# Minibinder variants against Spore-associated protein A

The target was Spore-associated protein A from Streptomyces.

Target sequence: MLKSLKRALTVTGVSGAAVVLAATSAFASGVNYPKQSKNVSYGNCTVTVSGHSSYSSTYGGYVFIGDSSANSIYCSQVYLEVVWIDKSGNEQYKKVYANGGATETANASYKLLPSQYSKVLEVVGSGINGTHSTPTAYLYF

Starting binder sequence: MELSPDILEFVRLRKKGYGGLSPEQITAMEKNRLKRRKWRHKQFPPPPGDPISADDAEYELDEATGGKVFEVVLSLLLQ

Predicted starting complex, target first:
């Protein structure tokens, strides 16, 4: 009886390790953010800026992914910035650049594990077509 | 001071995103956002002509007013 009910209570496997895993899962659950995206362009350079989260059984919670992806080789560079509040209540951010090559489109991406954030605030992105930037895309979560 | 509808909508979106944060956190974030915006504007210059985005429009108006747009916007965010 208790062992059967333990499938709900002791999925964690008992002892301190089990308690730690359960507490970690509850604490590190992250937030389900449906996908948002926006396209920005200047000339032939178009960048899709996006952000969403997906559940990962490996990390026991929602992994957030921010992305800036050029839709053509005409973006010489793309820019991504992700801003979040960490588990201690402090603002954090990360800037990522990626260059385009003659045969590859530029793509900048950044991943936040559910243990790293309590709230994702914004994803910012733009592209460079060699002479000027696209407008800047802002996504708010 | 009169802010354009596009700037006001951008401020509204930021205010929604800042929900649940303390005034001190919002103030610090807005100062840091301004610093990151200044860096982006220098590194990734927008095309010449009218601002294409509300962020560029807000930034350019703030520069033209000697930082008064920052004060007004922060006041709106803290209401």
């Amino acid at each position: 009886m208790l062992k059967s009910l333990k499938r709900a209570l002791t999925v964690t496997g008992v002892s301190g390790a089990a308690v730690v895993l359960a507490a970690t899962s509850a604490f590190a659950s992250g937030v389900n953010y449906p996908k948002q995206s926006k396209n920005v362009s200047y000339g032939n350079c178009t960048v899709t800026v996006s952000g969403h989260s997906s559940y990962s059984s490996t990390y026991g919670g929602y992994v957030f992914i921010g992305d800036s992806s050029a839709n053509s080789i005409y973006c010489s560079q793309v820019y991504l910035e992700v801003v979040w509040i960490d588990k201690s209540g402090n603002e954090q951010y990360k800037k990522v650049y990626a260059n385009g090559g003659a045969t590859e489109t530029a793509n900048a991406s950044y991943k936040l594990l559910p243990s790293q954030y309590s709230k994702v605030l914004e994803v910012v992105g733009s592209g460079i077509n060699g002479t000027h930037s696209t407008p800047t895309a802002y996504l708010y979560f | 001071m009169e802010l354009s509808p596009d700037i006001l909508e951008f401020v509204r979106l930021r205010k929604k995103g800042y929900g649940g944060l303390s005034p001190e956190q919002i103030t610090a974030m807005e100062k840091n956002r301004l610093k990151r915006r200044k860096w982006r504007h220098k590194q990734f210059p927008p095309p010449p002509g009218d601002p294409i985005s509300a962020d560029d429009a807000e930034y350019e108006l703030d520069e033209a007013t000697g930082g008064k747009v920052f004060e007004v916007v922060l006041s709106l965010l803290l209401q």

Nothing was measured in a lab: all structures and outcomes below are computed predictions.

## Contacts with the target's strands

Taken on its own, D55S appeared neutral for predicted binding and was not kept. In the binder's third helix, Asp55 had hydrogen-bonded to target Tyr138 and rested against it. Serine did both as well, suggesting that this contact did not need a negative charge.

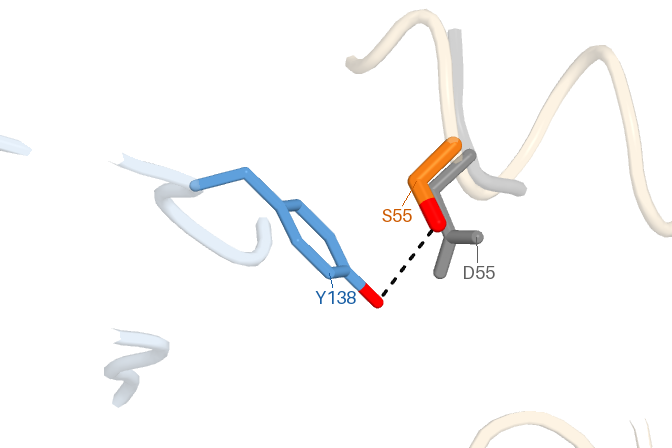
D55S beside target Tyr138, with the old side chain in gray, the new one in orange and the target in blue. Throughout, dashed lines are the polar contacts of just the one model drawn; the description keeps to bonds found in a majority of the models.

The sequence containing F10Y/R36N was predicted to bind far more loosely than the starting design and was dropped. Phe10, in the binder's first helix, had lain against target Tyr138 and Tyr140. Arg36, in its second helix, had formed salt bridges with target Glu81 and Glu91 while touching Tyr93. The variant could not be placed reliably on the target, and this pairing could not separate the two mutations' effects.

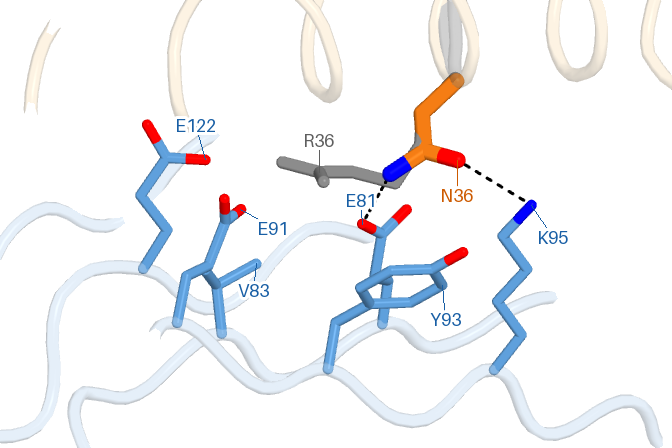
R36N among target Glu81, Glu91 and Tyr93.

After R36L, the binder's modelled hold on the target was far looser than that of the starting design, which remained the best design so far. No dependable binding arrangement emerged. Leucine is hydrophobic and cannot pair with target Glu81 and Glu91, so losing those salt bridges was a likely cause.

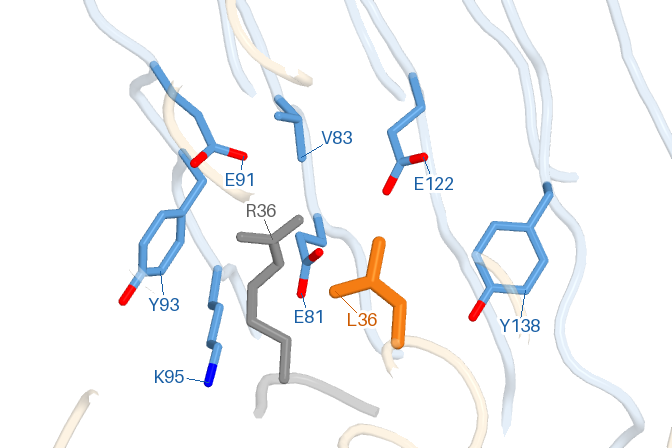
R36L, superimposed on the earlier design's pose, near target Glu81, Glu91 and Tyr93.

When introduced into this binder, F44W had essentially no effect on predicted binding and was not retained. Phe44, in the loop after the binder's second helix, had nestled against target Gln77, Tyr79, Tyr97 and Ile128. Tryptophan kept these contacts and the backbone hydrogen bond to target Ser133, and also reached Val78 and Gly127. Covering more surface brought no evident benefit.

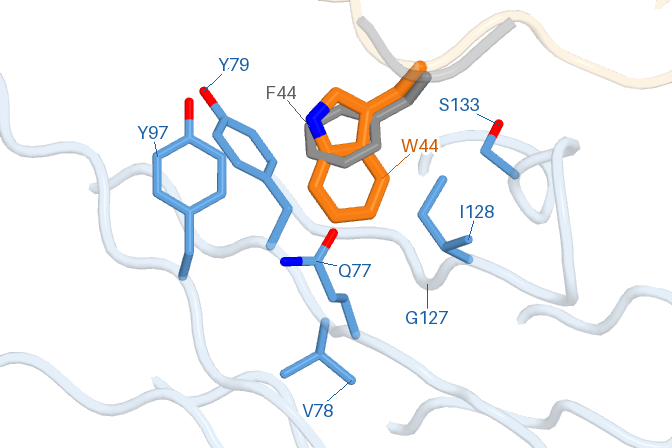
F44W with target Tyr79, Tyr97, Ile128 and Ser133.

The computed call for R37I was that binding went up by a large margin, making this the best design so far. Arg37, in the binder's second helix, had made no consistent target contact, and isoleucine only grazed target Tyr138.

Other contacts shifted more. Binder Asp55 gained packing and a hydrogen bond with target Tyr140, and binder Asp56 gained a hydrogen bond to target Thr136. Binder Phe10, Met29 and Pro48 lost touch with target Tyr138, Leu121 and His132, respectively. The benefit may therefore have been indirect, perhaps through how the third helix settled against the target.

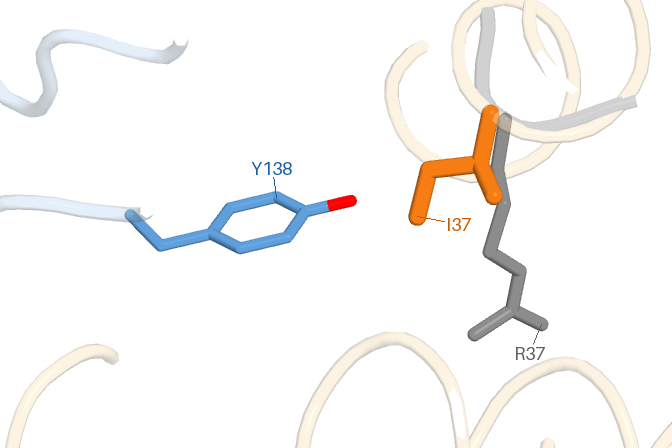
R37I beside target Tyr138.

## The first two helices and the long loop

Taken together, G17A/L34R appeared to disfavor predicted binding relative to the R37I design, and neither mutation was kept. Ala17, in the binder's first helix, preserved glycine's backbone hydrogen bond to target Lys119. Position 34, in its second helix, had no stable target contact with either side chain.

Binder Asp55 stopped packing against target Tyr140, and binder Asp56 lost its bond to target Thr136, although new contacts appeared, including binder Arg40 against target Val124. The losses may have mattered, but the contacts did not reveal which mutation was responsible.

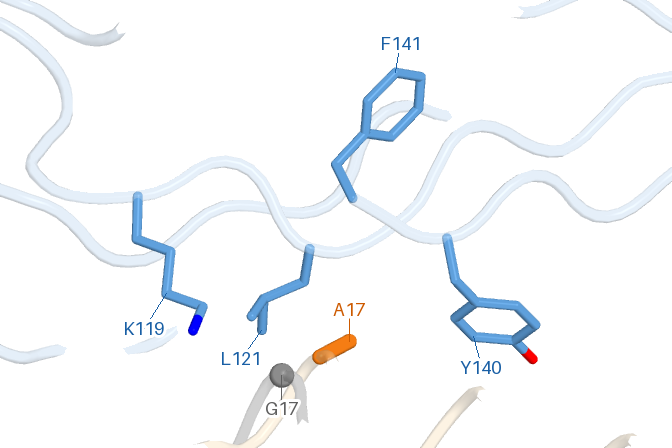
G17A near target Lys119, Leu121 and Tyr140.

The sequence containing R14K/R36Y was expected to bind much more loosely than the best design so far and was set aside. Arg14, in the binder's first helix, had leaned on target Tyr140. Lysine preserved the charge there, whereas tyrosine at binder position 36 removed the charge facing target Glu81 and Glu91. No trustworthy pose was found. The resemblance to R36L pointed toward position 36, though R14K could have contributed.

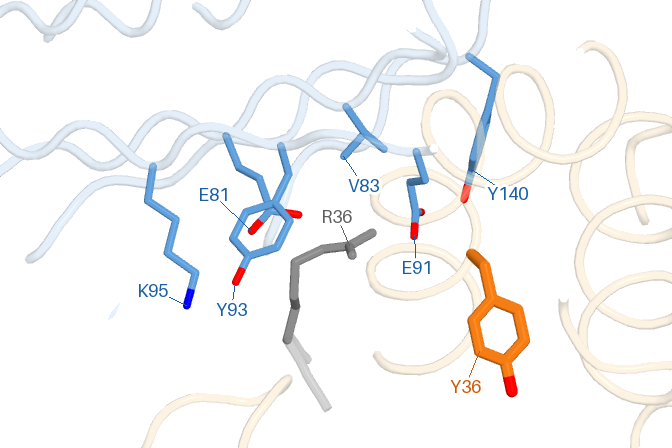
R36Y, overlaid on the earlier design's pose, with target Glu81, Glu91 and Tyr93.

After R36W, the binder was predicted to hold the target far more loosely than the best design so far did, and the mutation was discarded. The binder's placement was again uncertain. A large aromatic ring might in principle lie against target Tyr93, but it apparently could not replace arginine's pairing with the target's glutamates.

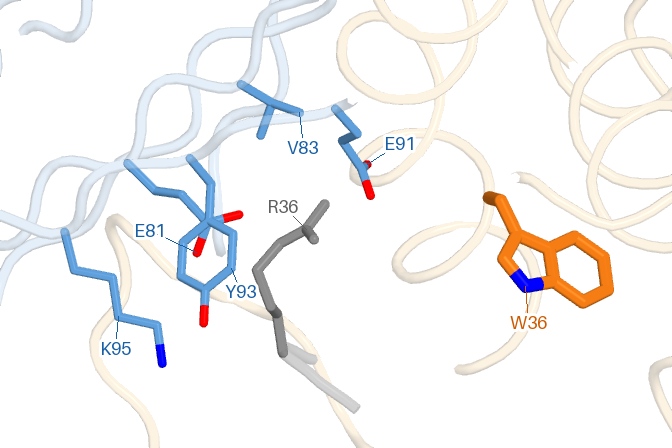
R36W, placed on the earlier design's pose, near target Glu81, Val83, Glu91 and Tyr93.

When introduced into the R37I design, F10Y/D50Y improved predicted binding, and both mutations were carried forward. Binder Tyr10 kept phenylalanine's contact with target Tyr140 and added a hydrogen bond to target Lys38, as its hydroxyl would allow. In the binder's long loop, Asp50 had lacked a regular partner. Tyrosine there lay against target Tyr42 and Pro135, both ring-shaped surfaces that suit an aromatic group, and hydrogen-bonded to the backbone of target Ser41.

Binder Asp56 also gained packing with target Tyr138 while losing its bond to Thr136, and binder Pro45 lost a backbone bond to target Ser133. Either tyrosine, or both, could have produced the gain.

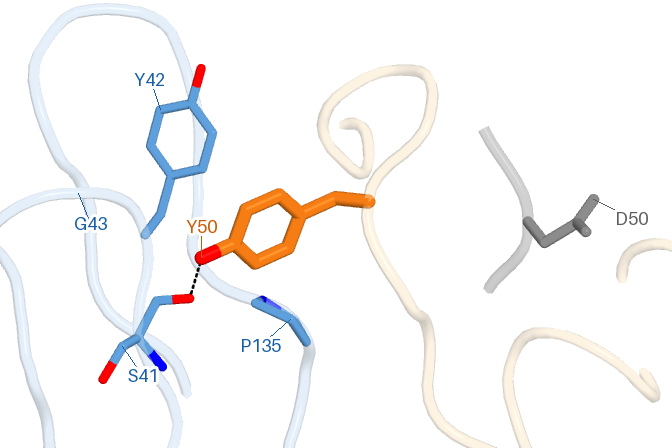
D50Y with target Ser41, Tyr42 and Pro135, the old binder superimposed on the new pose.

For R36E, the computed call was that binding fell steeply, so F10Y/R37I/D50Y remained the best design so far. In that design, binder Arg36 bridged target Glu81 and Glu91 and lay against Val83 and Tyr93. The variant had no reliable pose. Glutamate would remove the salt bridges and probably be repelled by this acidic patch.

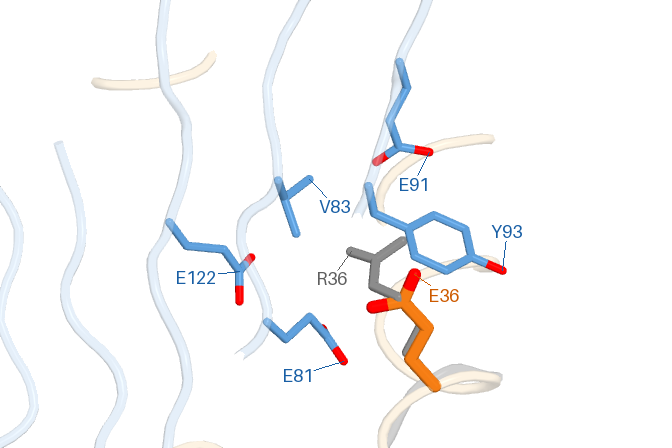
R36E, overlaid on the earlier design's pose, among target Glu81, Glu91 and Glu122.

Taken on its own, Y50R appeared to weaken modelled binding, so tyrosine stayed. Arginine still touched target Pro135 but gave up the contact with Tyr42 and the bond to the Ser41 backbone. Elsewhere, binder Pro45 and Asp56 gained hydrogen bonds, while binder Arg36, Ser53 and Asp55 lost some packing. This suggested that the ring at binder position 50 was useful, without settling what F10Y had contributed.

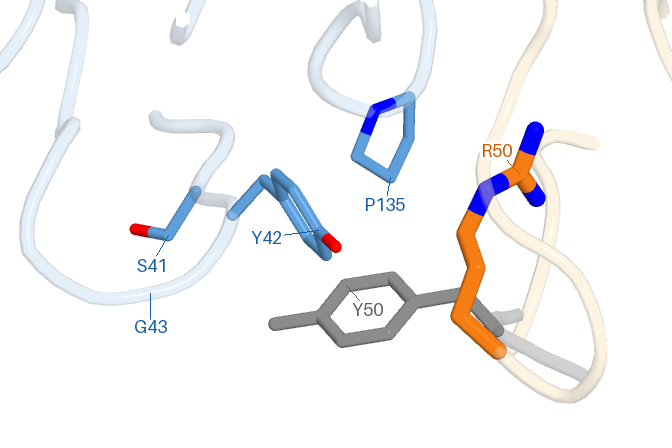
Y50R beside target Ser41, Tyr42 and Pro135.

## The third helix and the second helix's surroundings

The sequence containing D56M was predicted to bind more loosely than the best design so far and was not kept. Asp56, in the binder's third helix, had touched and hydrogen-bonded to target Tyr138, whereas methionine merely brushed target Thr136. Among other shifts, binder Tyr10 switched its hydrogen bond from target Lys38 to Glu122, and binder Arg33 lost its bond to target Tyr140. A short hydrogen-bond acceptor seemed to suit this spot better than a long nonpolar chain.

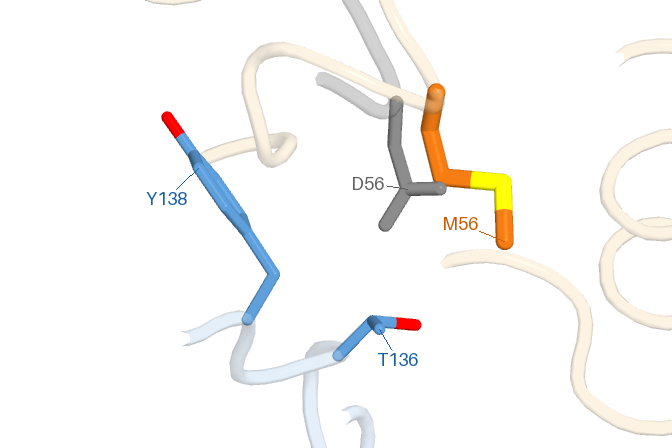
D56M with target Thr136 and Tyr138.

After G19D/R36I, the binder's computed grip was far looser than that of the best design so far, and the pair was rejected. Gly19, in the loop after the binder's first helix, had made a backbone hydrogen bond to target Lys119. The variant's position was too uncertain to assign contacts. Removing binder Arg36 had been costly every time and could account for the result, leaving the effect of G19D unknown.

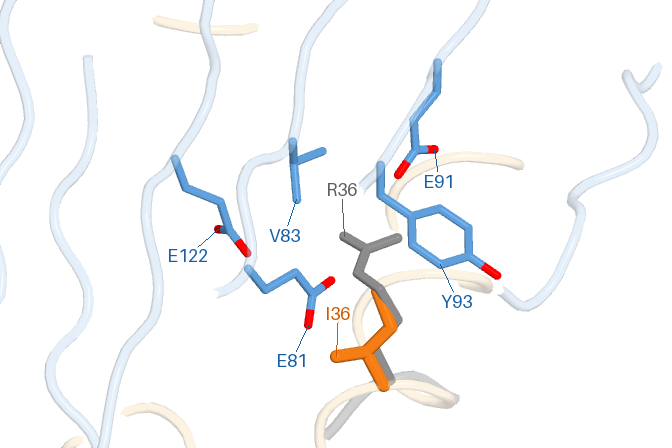
R36I near target Glu81, Val83, Glu91 and Tyr93.

When introduced into this binder, M29I strengthened predicted binding and joined the best design so far. Met29, in the binder's second helix, had rested against target Ile85 and Glu91. Isoleucine stayed against target Glu91 and exchanged Ile85 for Leu121. Its branched, less flexible side chain may have fitted this partly hydrophobic patch better, although the exchange alone did not explain the gain.

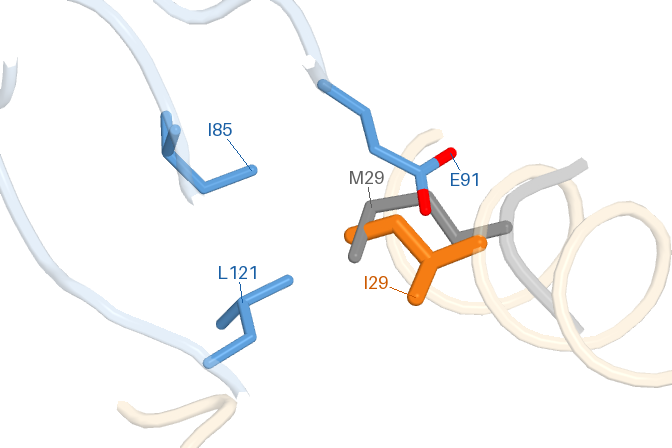
M29I among target Ile85, Glu91 and Leu121.

The call for F44I was that predicted binding stayed flat against the M29I-containing design, so phenylalanine remained. Isoleucine kept the loop's contact with target Ile128, lost Tyr79 and Tyr97, and picked up His132. Binder Arg36 also gained a salt bridge to target Glu122. Together with F44W, this suggested that the position tolerated hydrophobic side chains of different sizes.

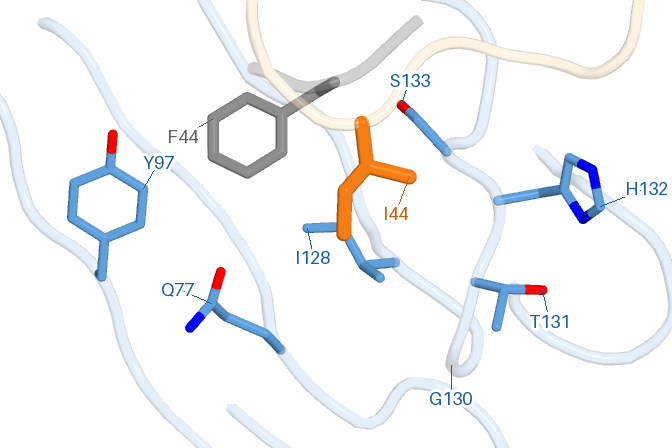
F44I near target Tyr97, Ile128 and His132.

Taken on its own, D55E appeared to leave modelled binding about unchanged and was not adopted. Like aspartate, the longer glutamate lay against target Tyr138 and Tyr140 and hydrogen-bonded to the latter. Binder Arg33 gained a salt bridge to target Glu122 and binder Asp56 a bond to target Thr136, while binder Tyr10 lost its bond to target Lys38. As with serine earlier, another polar side chain seemed sufficient.

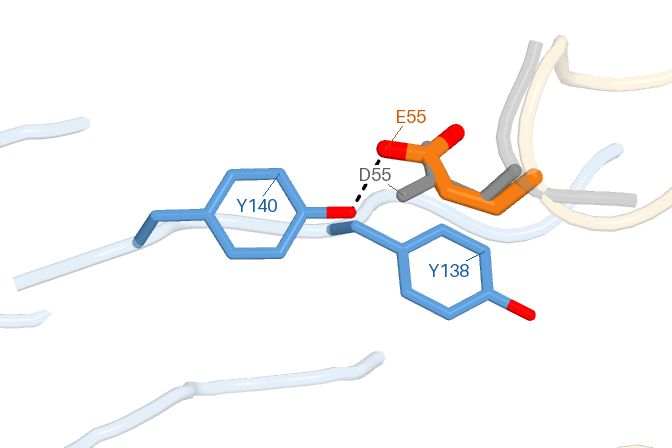
D55E beside target Tyr138 and Tyr140.

## The whole interface

The best design overall carried F10Y/M29I/R37I/D50Y. It was predicted to bind far better than the start, and its interface was modelled with confidence.

Final binder sequence: MELSPDILEYVRLRKKGYGGLSPEQITAIEKNRLKRIKWRHKQFPPPPGYPISADDAEYELDEATGGKVFEVVLSLLLQ

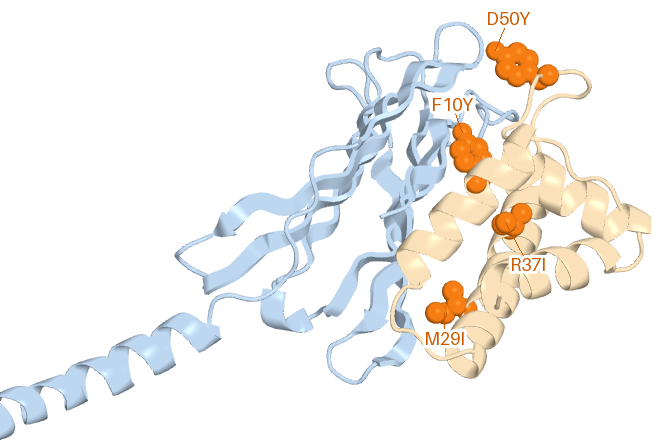
The final complex, with the target pale blue, the binder pale orange and the side chains that differ from the start as orange spheres.

Above all, the predictions favored arginine at binder position 36, facing target Glu81 and Glu91. Leucine, tryptophan and glutamate were each very costly there, as were pairs containing asparagine, tyrosine or isoleucine; lysine was not tried. Binder Arg40 also paired with target Glu81, and binder Trp39 lay against target Tyr79 and Lys95, though neither was varied.

Around that core, the predictions favored isoleucine at binder positions 29 and 37, tyrosine at 50 against target Tyr42 and Pro135, and aspartate at 56 bonding to target Tyr138. Binder Tyr10 was supported only as part of a pair. Binder position 44 accepted the hydrophobic residues tried, and position 55 the polar ones. Besides replacing binder Arg36, the changes to avoid on this evidence were Y50R, D56M and the combination G17A/L34R.